# Reshaping a nanobody against an archaeal glutaredoxin

The target is a glutaredoxin from Thermoproteota, possibly one domain of the full protein. The site is a mostly helical surface with neighbouring loops, where nonpolar side chains lie among charged ones.

Target sequence: MSEEEYAELFTPEVESALQDALKDMKGPVEAYVFIDSSDRNCNYCEVTRKFLDFVSKAAPKDESGSSLLKVHVVDRAKESDKALFSEFNVSRVPTVAFYKGYIRWTGAPLGEEIRALVETIVRLSQGESGLSPETVNAIKEKLNGQVKVEVVVTPSCPYCPYAALLSHMVAYEACKAGKCNIISDVVEAYENQDIAEKYQVMSVPTLAVNESVEFIGVPNEENFIDTLVQKQK

Starting nanobody: QVQLVESGGGLVQAGGSLRLSCVVSGSTPGAIFMGWYRQAPGKQRELVAAIILDMFTFYVDSVKGRFTISKDNAKKTVYLQMNSLKPEDTADYFCNLKIFGLDPRNVWGQGTQVTVSS

A model of the two together, with the target as the first chain:
């Protein structure tokens, strides 16, 4: 997509709206954008990188004039960056990750997922998940095992952002509790068809917990937590 | 393909009301911006009202309190309710969608004319 095509989408008004959406950020948020510039088959690496840069441009500045959204481009074609792929346990590109990869999108977080991306950034910046006290207590008291949540989505799915956000905020609370024992991986189905086929995904969102499909559709918060407690390893 | 068809324009006396409709055909996965622009003769096109990121509304200062943007997802329609119309509101009104998914698109309607007589 050309610079002119990007400019037609990212007008001053869209930028101003992103600024408004991000205005309540308080602390810095570190975003890692994993790409492979040598892979001509990464069709969405460049657009994902450019979008995160645009969101960073719209975010509030710290006292030094730097964006509160700190974007780190991690390129597999660059030898010095390969250690971060291993550290974040990232094997697919593009991937957008927070909190050492415990909160991530595998594939481009575009289309409807933009709403979940922006909201995730704001909540991480504020240090608040928005989960109920009962859910937060359950994460602290009952979730001591290992959990991987895969939320299979598409860019056109209007309800998928709610499932993505719920999953991400649960993983965030686990990290706040000092555990970081929950991986929340929102997987874009068209870019990662093998994962969609593995779970026989027929509609989105579909949520797998520790490689077992547990929800089709957006789960309610209580049922989601109960399932994670049951399925933890 | 995404297509936009505006309706609801016409001639109205100052102080009157109109409701513009923009019917969206085709799939609109991940619209980040749904809005109305206007262009008066001899003037640059200006953004009038928008729903952005499905969360925020924008209104240009000259229409605040008089115009309301809304949408009906079931009808795939974006509305601009225009109350207390003034001759200065006379313009061609255009619906615009900005879609940013795996197939990004900036989609415009053909426009609908609003004329406000004094």
């Amino acid at each position: 997509m050309s610079e002119e095509e990007y400019a037609e989408l990212f007008t001053p008004e869209v930028e101003s709206a992103l600024q408004d959406a991000l205005k309540d950020m308080k602390g810095p948020v570190e975003a890692y954008v994993f790409i492979d510039s040598s892979d001509r088959n990464c069709n969405y690496c460049e657009v994902t990188r450019k979008f995160l840069d645009f969101v960073s441009k719209a975010a509030p500045k710290d006292e030094s004039g730097s964006s509160l959204l700190k974007v780190h481009v991690v390129d597999r074609a660059k030898e010095s960056d390969k250690a971060l792929f291993s550290e974040f346990n990232v094997s697919r590109v593009p991937t957008v990750a927070f909190y050492k990869g415990y909160i991530r999108w595998t594939g481009a977080p575009l289309g409807e997922e933009i709403r979940a991306l922006v909201e995730t950034i704001v909540r991480l910046s504020q240090g608040e998940s928005g989960l109920s006290p009962e859910t937060v207590n359950a994460i602290k008291e009952k979730l001591n095992g290992q959990v991987k949540v895969e939320v299979v989505v598409t860019p056109s799915c209007p309800y998928c952002p709610y499932a993505a956000l719920l999953s991400h905020m649960v993983a965030y609370e686990a990290c706040k509790a000092g555990k970081c024992n929950i991986i929340s991986d929102v997987v874009e189905a068209y870019e990662n068809q093998d994962i969609a086929e593995k779970y026989q995904v027929m509609s989105v969102p579909t949520l797998a917990v520790n490689e077992s499909v547990e929800f089709i559709g957006v789960p309610n918060e209580e049922n989601f937590i109960d399932t994670l407690v049951q399925k933890q390893k | 393909q995404v297509q936009l068809v505006e309706s609801g324009g016409g001639l109205v006396q100052a102080g009157g009301s109109l409701r513009l409709s923009c019917v969206v055909s085709g799939s609109t996965p991940g619209a980040i911006f749904m809005g109305w622009y206007r262009q008066a003769p001899g003037k640059q096109r200006e953004l009038v009202a928008a729903i952005i990121l499905d969360m925020f509304t924008f209104y240009v200062d000259s229409v605040k309190g008089r115009f309301t943007i809304s949408k009906d997802n079931a009808k795939k329609t974006v509305y601009l309710q225009m109350n207390s119309l003034k001759p200065e509101d006379t313009a061609d009104y255009f619906c615009n969608l900005k879609i940013f998914g795996l197939d990004p698109r900036n989609v415009w309607g053909q426009g609908t004319q609003v004329t406000v007589s004094s």

All structures and outcomes here come from a computational model, so they are plausible predictions that no experiment has checked.

At the start, the binder's CDR2 loop lies against target A17, L18, D20 and A21, while CDR3 places F100 among target Y6, L9, F10, V47, F51 and L110. Each mutant is made from, and compared with, the best design so far, called the template. Mutations are always in the binder.

## Mutant 1: F33->I and L102->I

Are F33->I and L102->I predicted to strengthen or weaken the complex?

Result: They weaken it greatly, and the template stays.

In the template, F33 of CDR1 rests on target V14, and L102 of CDR3 on target Y44 and P155. The model cannot place the mutant reliably. Both positions remain nonpolar, so shape may matter at one or both.

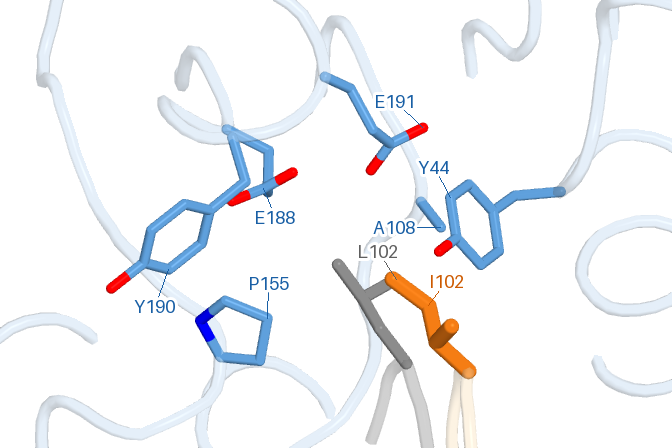
L102->I laid onto the template's pose, with the old side chain gray, the new one orange, and target residues including Y44, P155 and Y190 blue. In every panel, a dashed line is a polar contact in that particular model; the text follows the consensus of the predictions, so the two can differ.

## Mutant 2: I32->V, F100->E and P104->R

Would you expect I32->V, F100->E and P104->R to push predicted affinity up or down?

Result: Far down, so none is kept.

I32 in CDR1 only grazes the target, P104 in CDR3 meets target M1, and F100 fills the nonpolar pocket. No dependable binding position emerges for the mutant. The cost of burying a charged glutamate is a likely cause, though it is not tested alone.

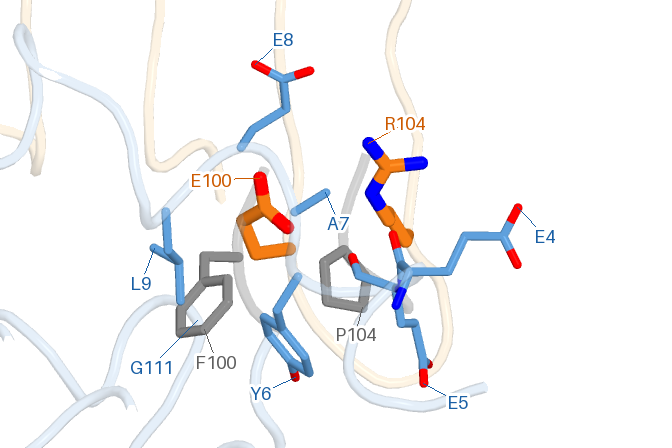
F100->E and P104->R, with target E4 through L9 and G111.

## Mutant 3: L53->F, F58->Y and R105->K

Is modelled binding gained or reduced with L53->F, F58->Y and R105->K?

Result: Gained, and this mutant becomes the template.

In CDR2, L53 leans on target L18, whereas F53 also reaches V14, F51 and I114. Nearby, Y58 meets target E13, where F58 has no lasting contact. Position 105 in CDR3 brushes target L9 either way, and F100 loses target Y6. Fuller coverage of a nonpolar patch by the F53 ring is a plausible reason, but the mutations share the credit.

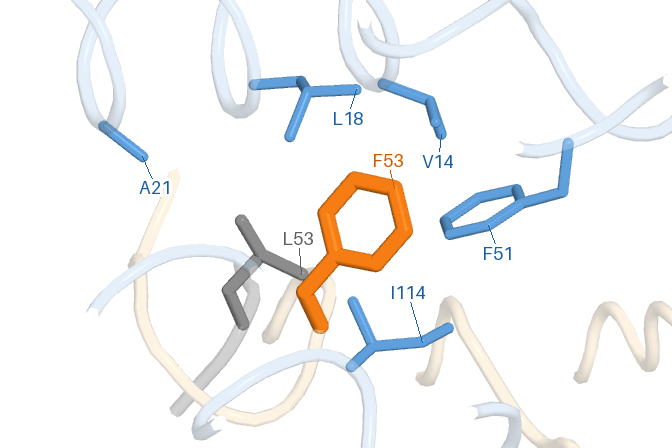
L53->F, with target V14, L18, F51 and I114.

## Mutant 4: F53->I, F100->A and L102->P

In the model, do F53->I, F100->A and L102->P tighten or loosen the complex?

Result: They loosen it considerably and are dropped.

I53 keeps target L18 and I114 and adds A17, but gives up V14 and F51. A100 only skims the pocket, while P102 retains the leucine's contacts with target N43 and Y44. Binder Y58 also leaves target E13. Lost nonpolar packing probably outweighs the gains elsewhere, which include a salt bridge from binder K71 to target E112.

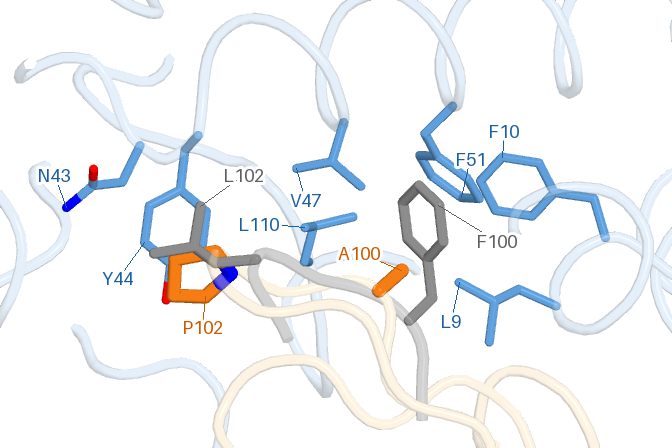
F100->A and L102->P, with target F10, N43, Y44 and L110.

## Mutant 5: D54->G, I99->L and N106->H

Do D54->G, I99->L and N106->H strengthen or weaken the computed complex?

Result: They weaken it sharply, leaving the template unchanged.

D54 in CDR2 forms a salt bridge with target R115, although it also lies near the like-charged target E112. I99 and N106 in CDR3 hardly reach the target. The mutant's placement is uncertain. Glycine cannot make the bridge and may leave the loop too flexible, but the CDR3 mutations could matter too.

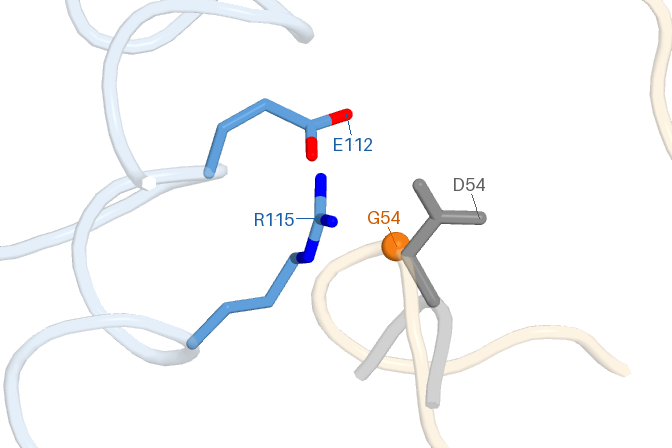
D54->G, with target E112 and R115.

## Mutant 6: F56->K and F100->P

In your view, do F56->K and F100->P move expected affinity up or down?

Result: Steeply down, and neither is retained.

F56 in CDR2 covers target A17, D20 and A21, and F100 occupies the pocket. With both rings gone, the model finds no convincing fit. Lysine could pair with target D20 but lacks a flat packing face, and proline may distort CDR3.

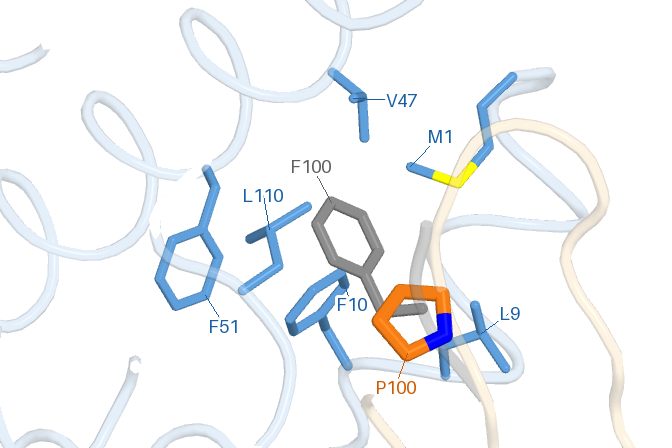
F100->P laid onto the template's pose, with target F10, V47, F51 and L110.

## Mutant 7: F53->V and K105->L

Is predicted binding gained or reduced with F53->V and K105->L?

Result: Much reduced, so the template stands.

K105 makes only glancing contact with target L9, whereas F53 spans target V14, L18, F51 and I114. The mutant has no trustworthy arrangement to inspect. Valine may be too short for that patch, which would agree with the reduced reach of isoleucine in mutant 4.

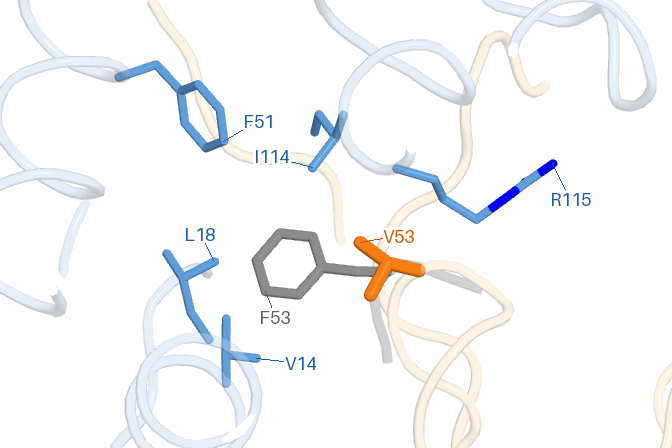
F53->V laid onto the template's pose, with target V14, L18, F51 and I114.

## Mutant 8: F56->L and N106->Y

Do F56->L and N106->Y tighten or loosen the modelled complex?

Result: They loosen it markedly and are discarded.

F56 lies across the target helix at A17, D20 and A21, and N106 sits lightly by target E8 and L9. Where the mutant would bind is unclear. Leucine may cover the helix less well, or the bulky tyrosine may crowd the rim.

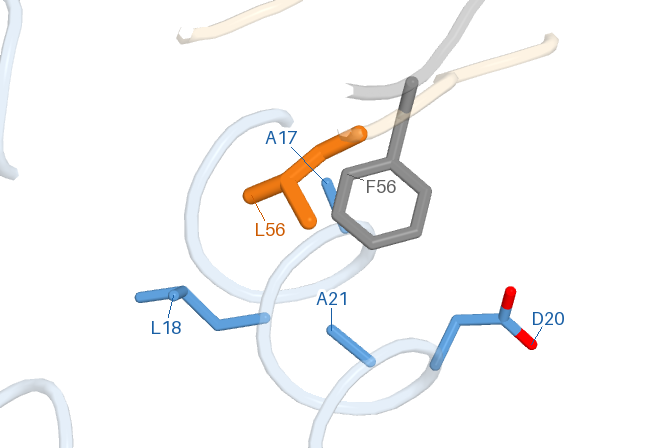
F56->L, with target A17, L18, D20 and A21.

## Mutant 9: D54->K and F100->Y

Are D54->K and F100->Y expected to strengthen or weaken the complex?

Result: They weaken it severely, and the template remains.

The model gives no reliable contacts for this mutant, but chemistry suggests two causes. Lysine replaces the salt bridge to target R115 with possible repulsion, despite the acidic E112 nearby. Tyrosine brings a hydroxyl to the pocket around target F10, V47 and F51, where it may lack a partner.

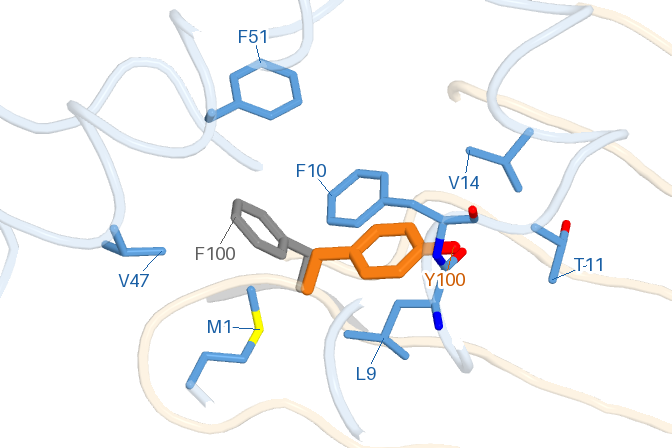
F100->Y laid onto the template's pose, with target L9, F10, V47 and F51.

## Mutant 10: D54->W

What is your guess: does D54->W push computed affinity up or down?

Result: Neither direction, it seems, and the template keeps D54.

Tryptophan gives up the salt bridge, removes the negative charge beside target E112, and settles against target I114, R115 and V118. Binder F56 loses target D20. These changes appear to cancel, so the missing bridge alone is unlikely to explain mutants 5 and 9.

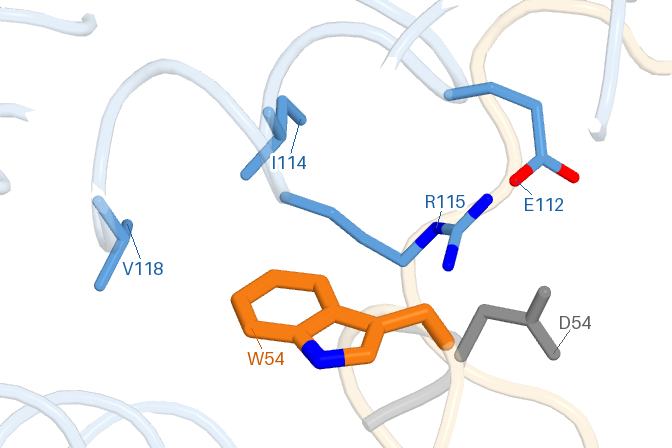
D54->W, with target E112, I114, R115 and V118.

## Mutant 11: F53->W, K98->L and N106->P

Is binding predicted to be gained or reduced with F53->W, K98->L and N106->P?

Result: Heavily reduced, and none carries forward.

In the template, F53 covers its nonpolar patch and N106 skirts the rim. K98 of CDR3 hydrogen-bonds to the backbone of target E8 and rests on L9. The mutant cannot be positioned with any certainty. Tryptophan may be too large, leucine lacks lysine's hydrogen-bonding tip, and proline may bend the loop.

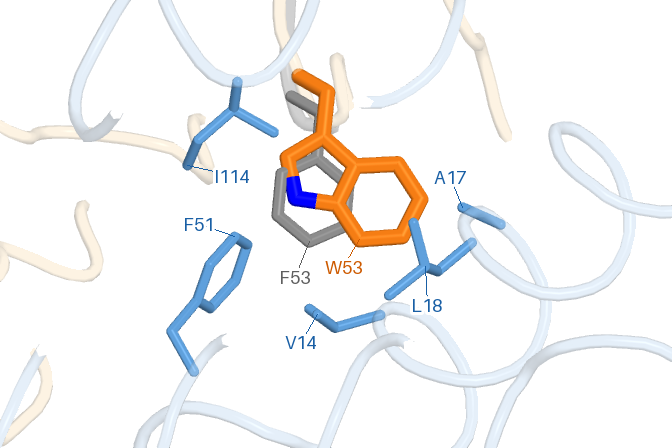
F53->W laid onto the template's pose, with target V14, L18, F51 and I114.

## Mutant 12: M55->F

In the model, does M55->F tighten or loosen the complex?

Result: It tightens the complex and joins the template.

M55 in CDR2 lies against target R115. Phenylalanine keeps that contact and adds target A21. Elsewhere, binder F53 gains target A17 and F100 regains Y6, while binder I32 loses target L9 and F56 loses A21. This single mutation earns the credit, probably because a rigid ring fills the space between the helices better than flexible methionine.

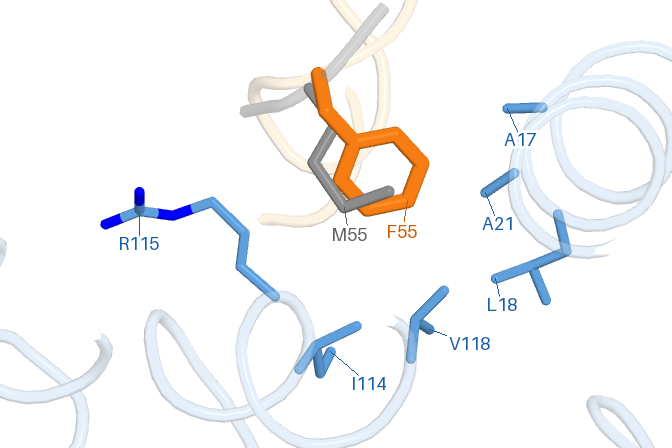
M55->F, with target L18, A21, R115 and V118.

## Mutant 13: F33->W

Does F33->W strengthen or weaken the predicted complex?

Result: It weakens it greatly, so F33 stays.

F33 now only brushes target V14, yet with tryptophan the model settles on no clear complex. So light a contact does not explain the loss. The larger ring might crowd the interface or disturb neighbouring binder loops.

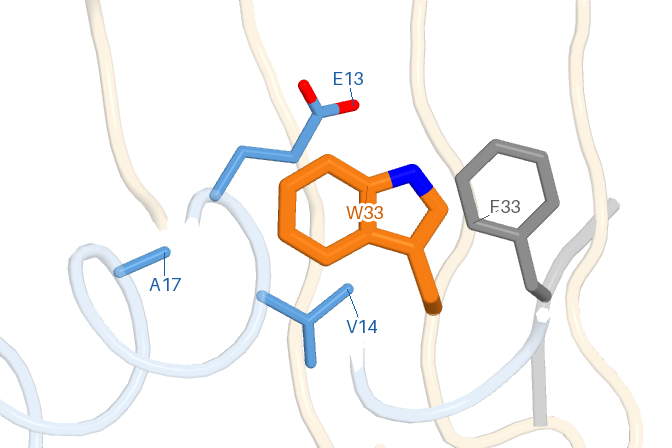
F33->W, with target E13, V14 and A17.

## Mutant 14: K105->W

Do you think K105->W sends modelled affinity up or down?

Result: A long way down, and the template keeps K105.

Lysine scarcely reaches target L9, whereas tryptophan presses against target E4, E5 and E8, and the binder shifts. Some contacts form, including binder I32 with target G111. However, K98 loses both target L9 and its hydrogen bond to E8, and F100 loses target Y6. The new packing at the acidic rim seems to displace more useful interactions.

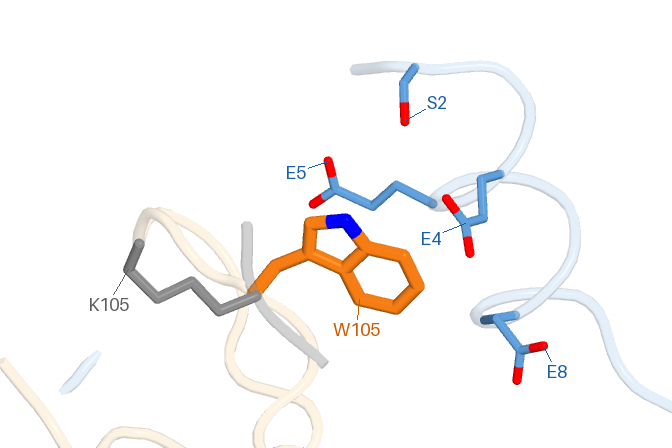
K105->W, with the template laid onto the mutant's pose beside target S2, E4, E5 and E8.

## Mutant 15: F100->V and P104->V

Is computed binding gained or reduced with F100->V and P104->V?

Result: Gained, and both enter the template.

V100 gives up target M1, Y6, V47 and F51 but keeps F10 and L110. It also contacts target L9 and makes a backbone-to-backbone hydrogen bond with G111, as the starting design does. V104 keeps target M1 and picks up V47. Binder L102 trades packing against target N43 and Y44 for a backbone hydrogen bond to Y44, while K98 gains target T11 and F56 gains target S16.

The valines may let CDR3 sit better while sharing the nonpolar surface, though neither is tested alone.

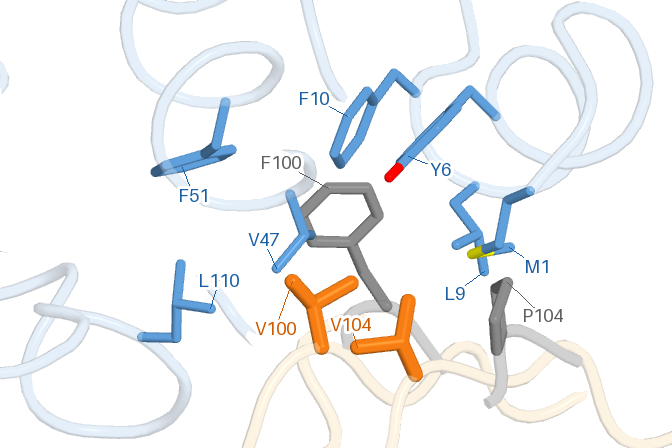
F100->V and P104->V, with target M1, L9, F10, V47 and L110.

## Mutant 16: I32->T, Y58->S and V100->L

According to the model, do I32->T, Y58->S and V100->L tighten or loosen the complex?

Result: They loosen it, and the template is unchanged.

T32 loses a faint contact with target V14 but still grazes I114, and S58 still meets target E13. L100 exchanges target L9 for F51 while keeping F10, L110 and the G111 hydrogen bond. These modest differences do not single out a cause.

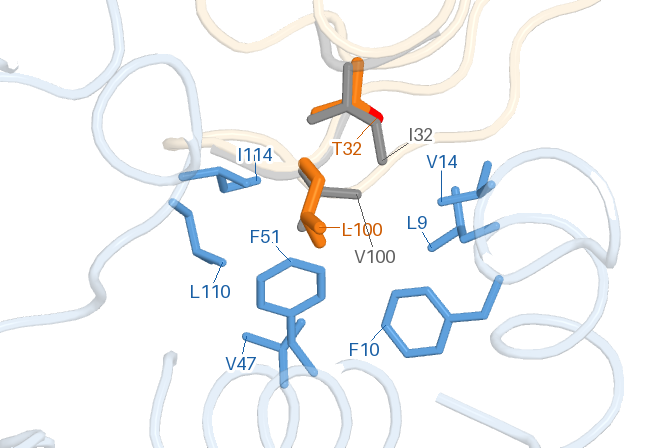
V100->L and I32->T, with target L9, V14, F51, L110 and I114.

## The final design

Mutant 15 is the best overall and is predicted to bind far better than the start, through a well-defined modelled interface. It carries L53->F, M55->F, F58->Y, F100->V, P104->V and R105->K.

Final sequence: QVQLVESGGGLVQAGGSLRLSCVVSGSTPGAIFMGWYRQAPGKQRELVAAIIFDFFTYYVDSVKGRFTISKDNAKKTVYLQMNSLKPEDTADYFCNLKIVGLDVKNVWGQGTQVTVSS

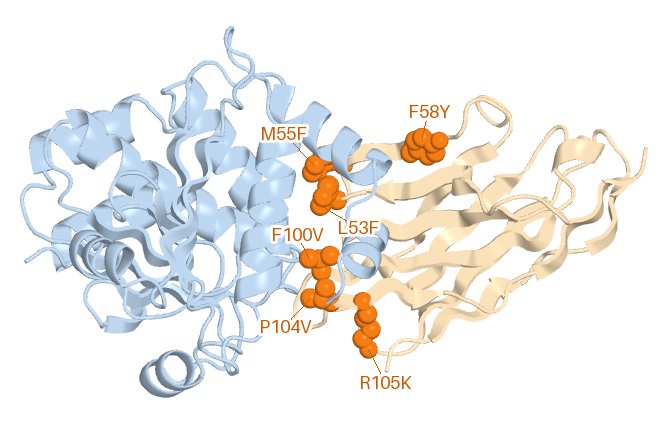
The whole final complex, with the target pale blue, the binder pale orange, and side chains that differ from the start as orange spheres.

## What this target wants from a binder

The predictions favor an aromatic CDR2. Binder F53 covers target V14, A17, L18, F51 and I114, F55 spans target A21 and R115, and F56 and Y58 line the target helix from E13 to D20. Position 54 accepts either a salt-bridging aspartate or a packing tryptophan.

In CDR3, they favor compact nonpolar side chains supported by hydrogen bonds. Valines at 100 and 104 together cover target M1, L9, F10, V47 and L110. Binder K98 and N106 hydrogen-bond to target E8, and the backbones of V100 and L102 to target G111 and Y44, respectively.

The clearest things to avoid are tryptophans at binder positions 33 and 105. With less certainty, because these mutations come in combinations, the predictions also disfavor smaller or larger replacements for F53, replacing F56 or K98, glycine or lysine at 54, and charged, polar, tiny or proline residues at 100.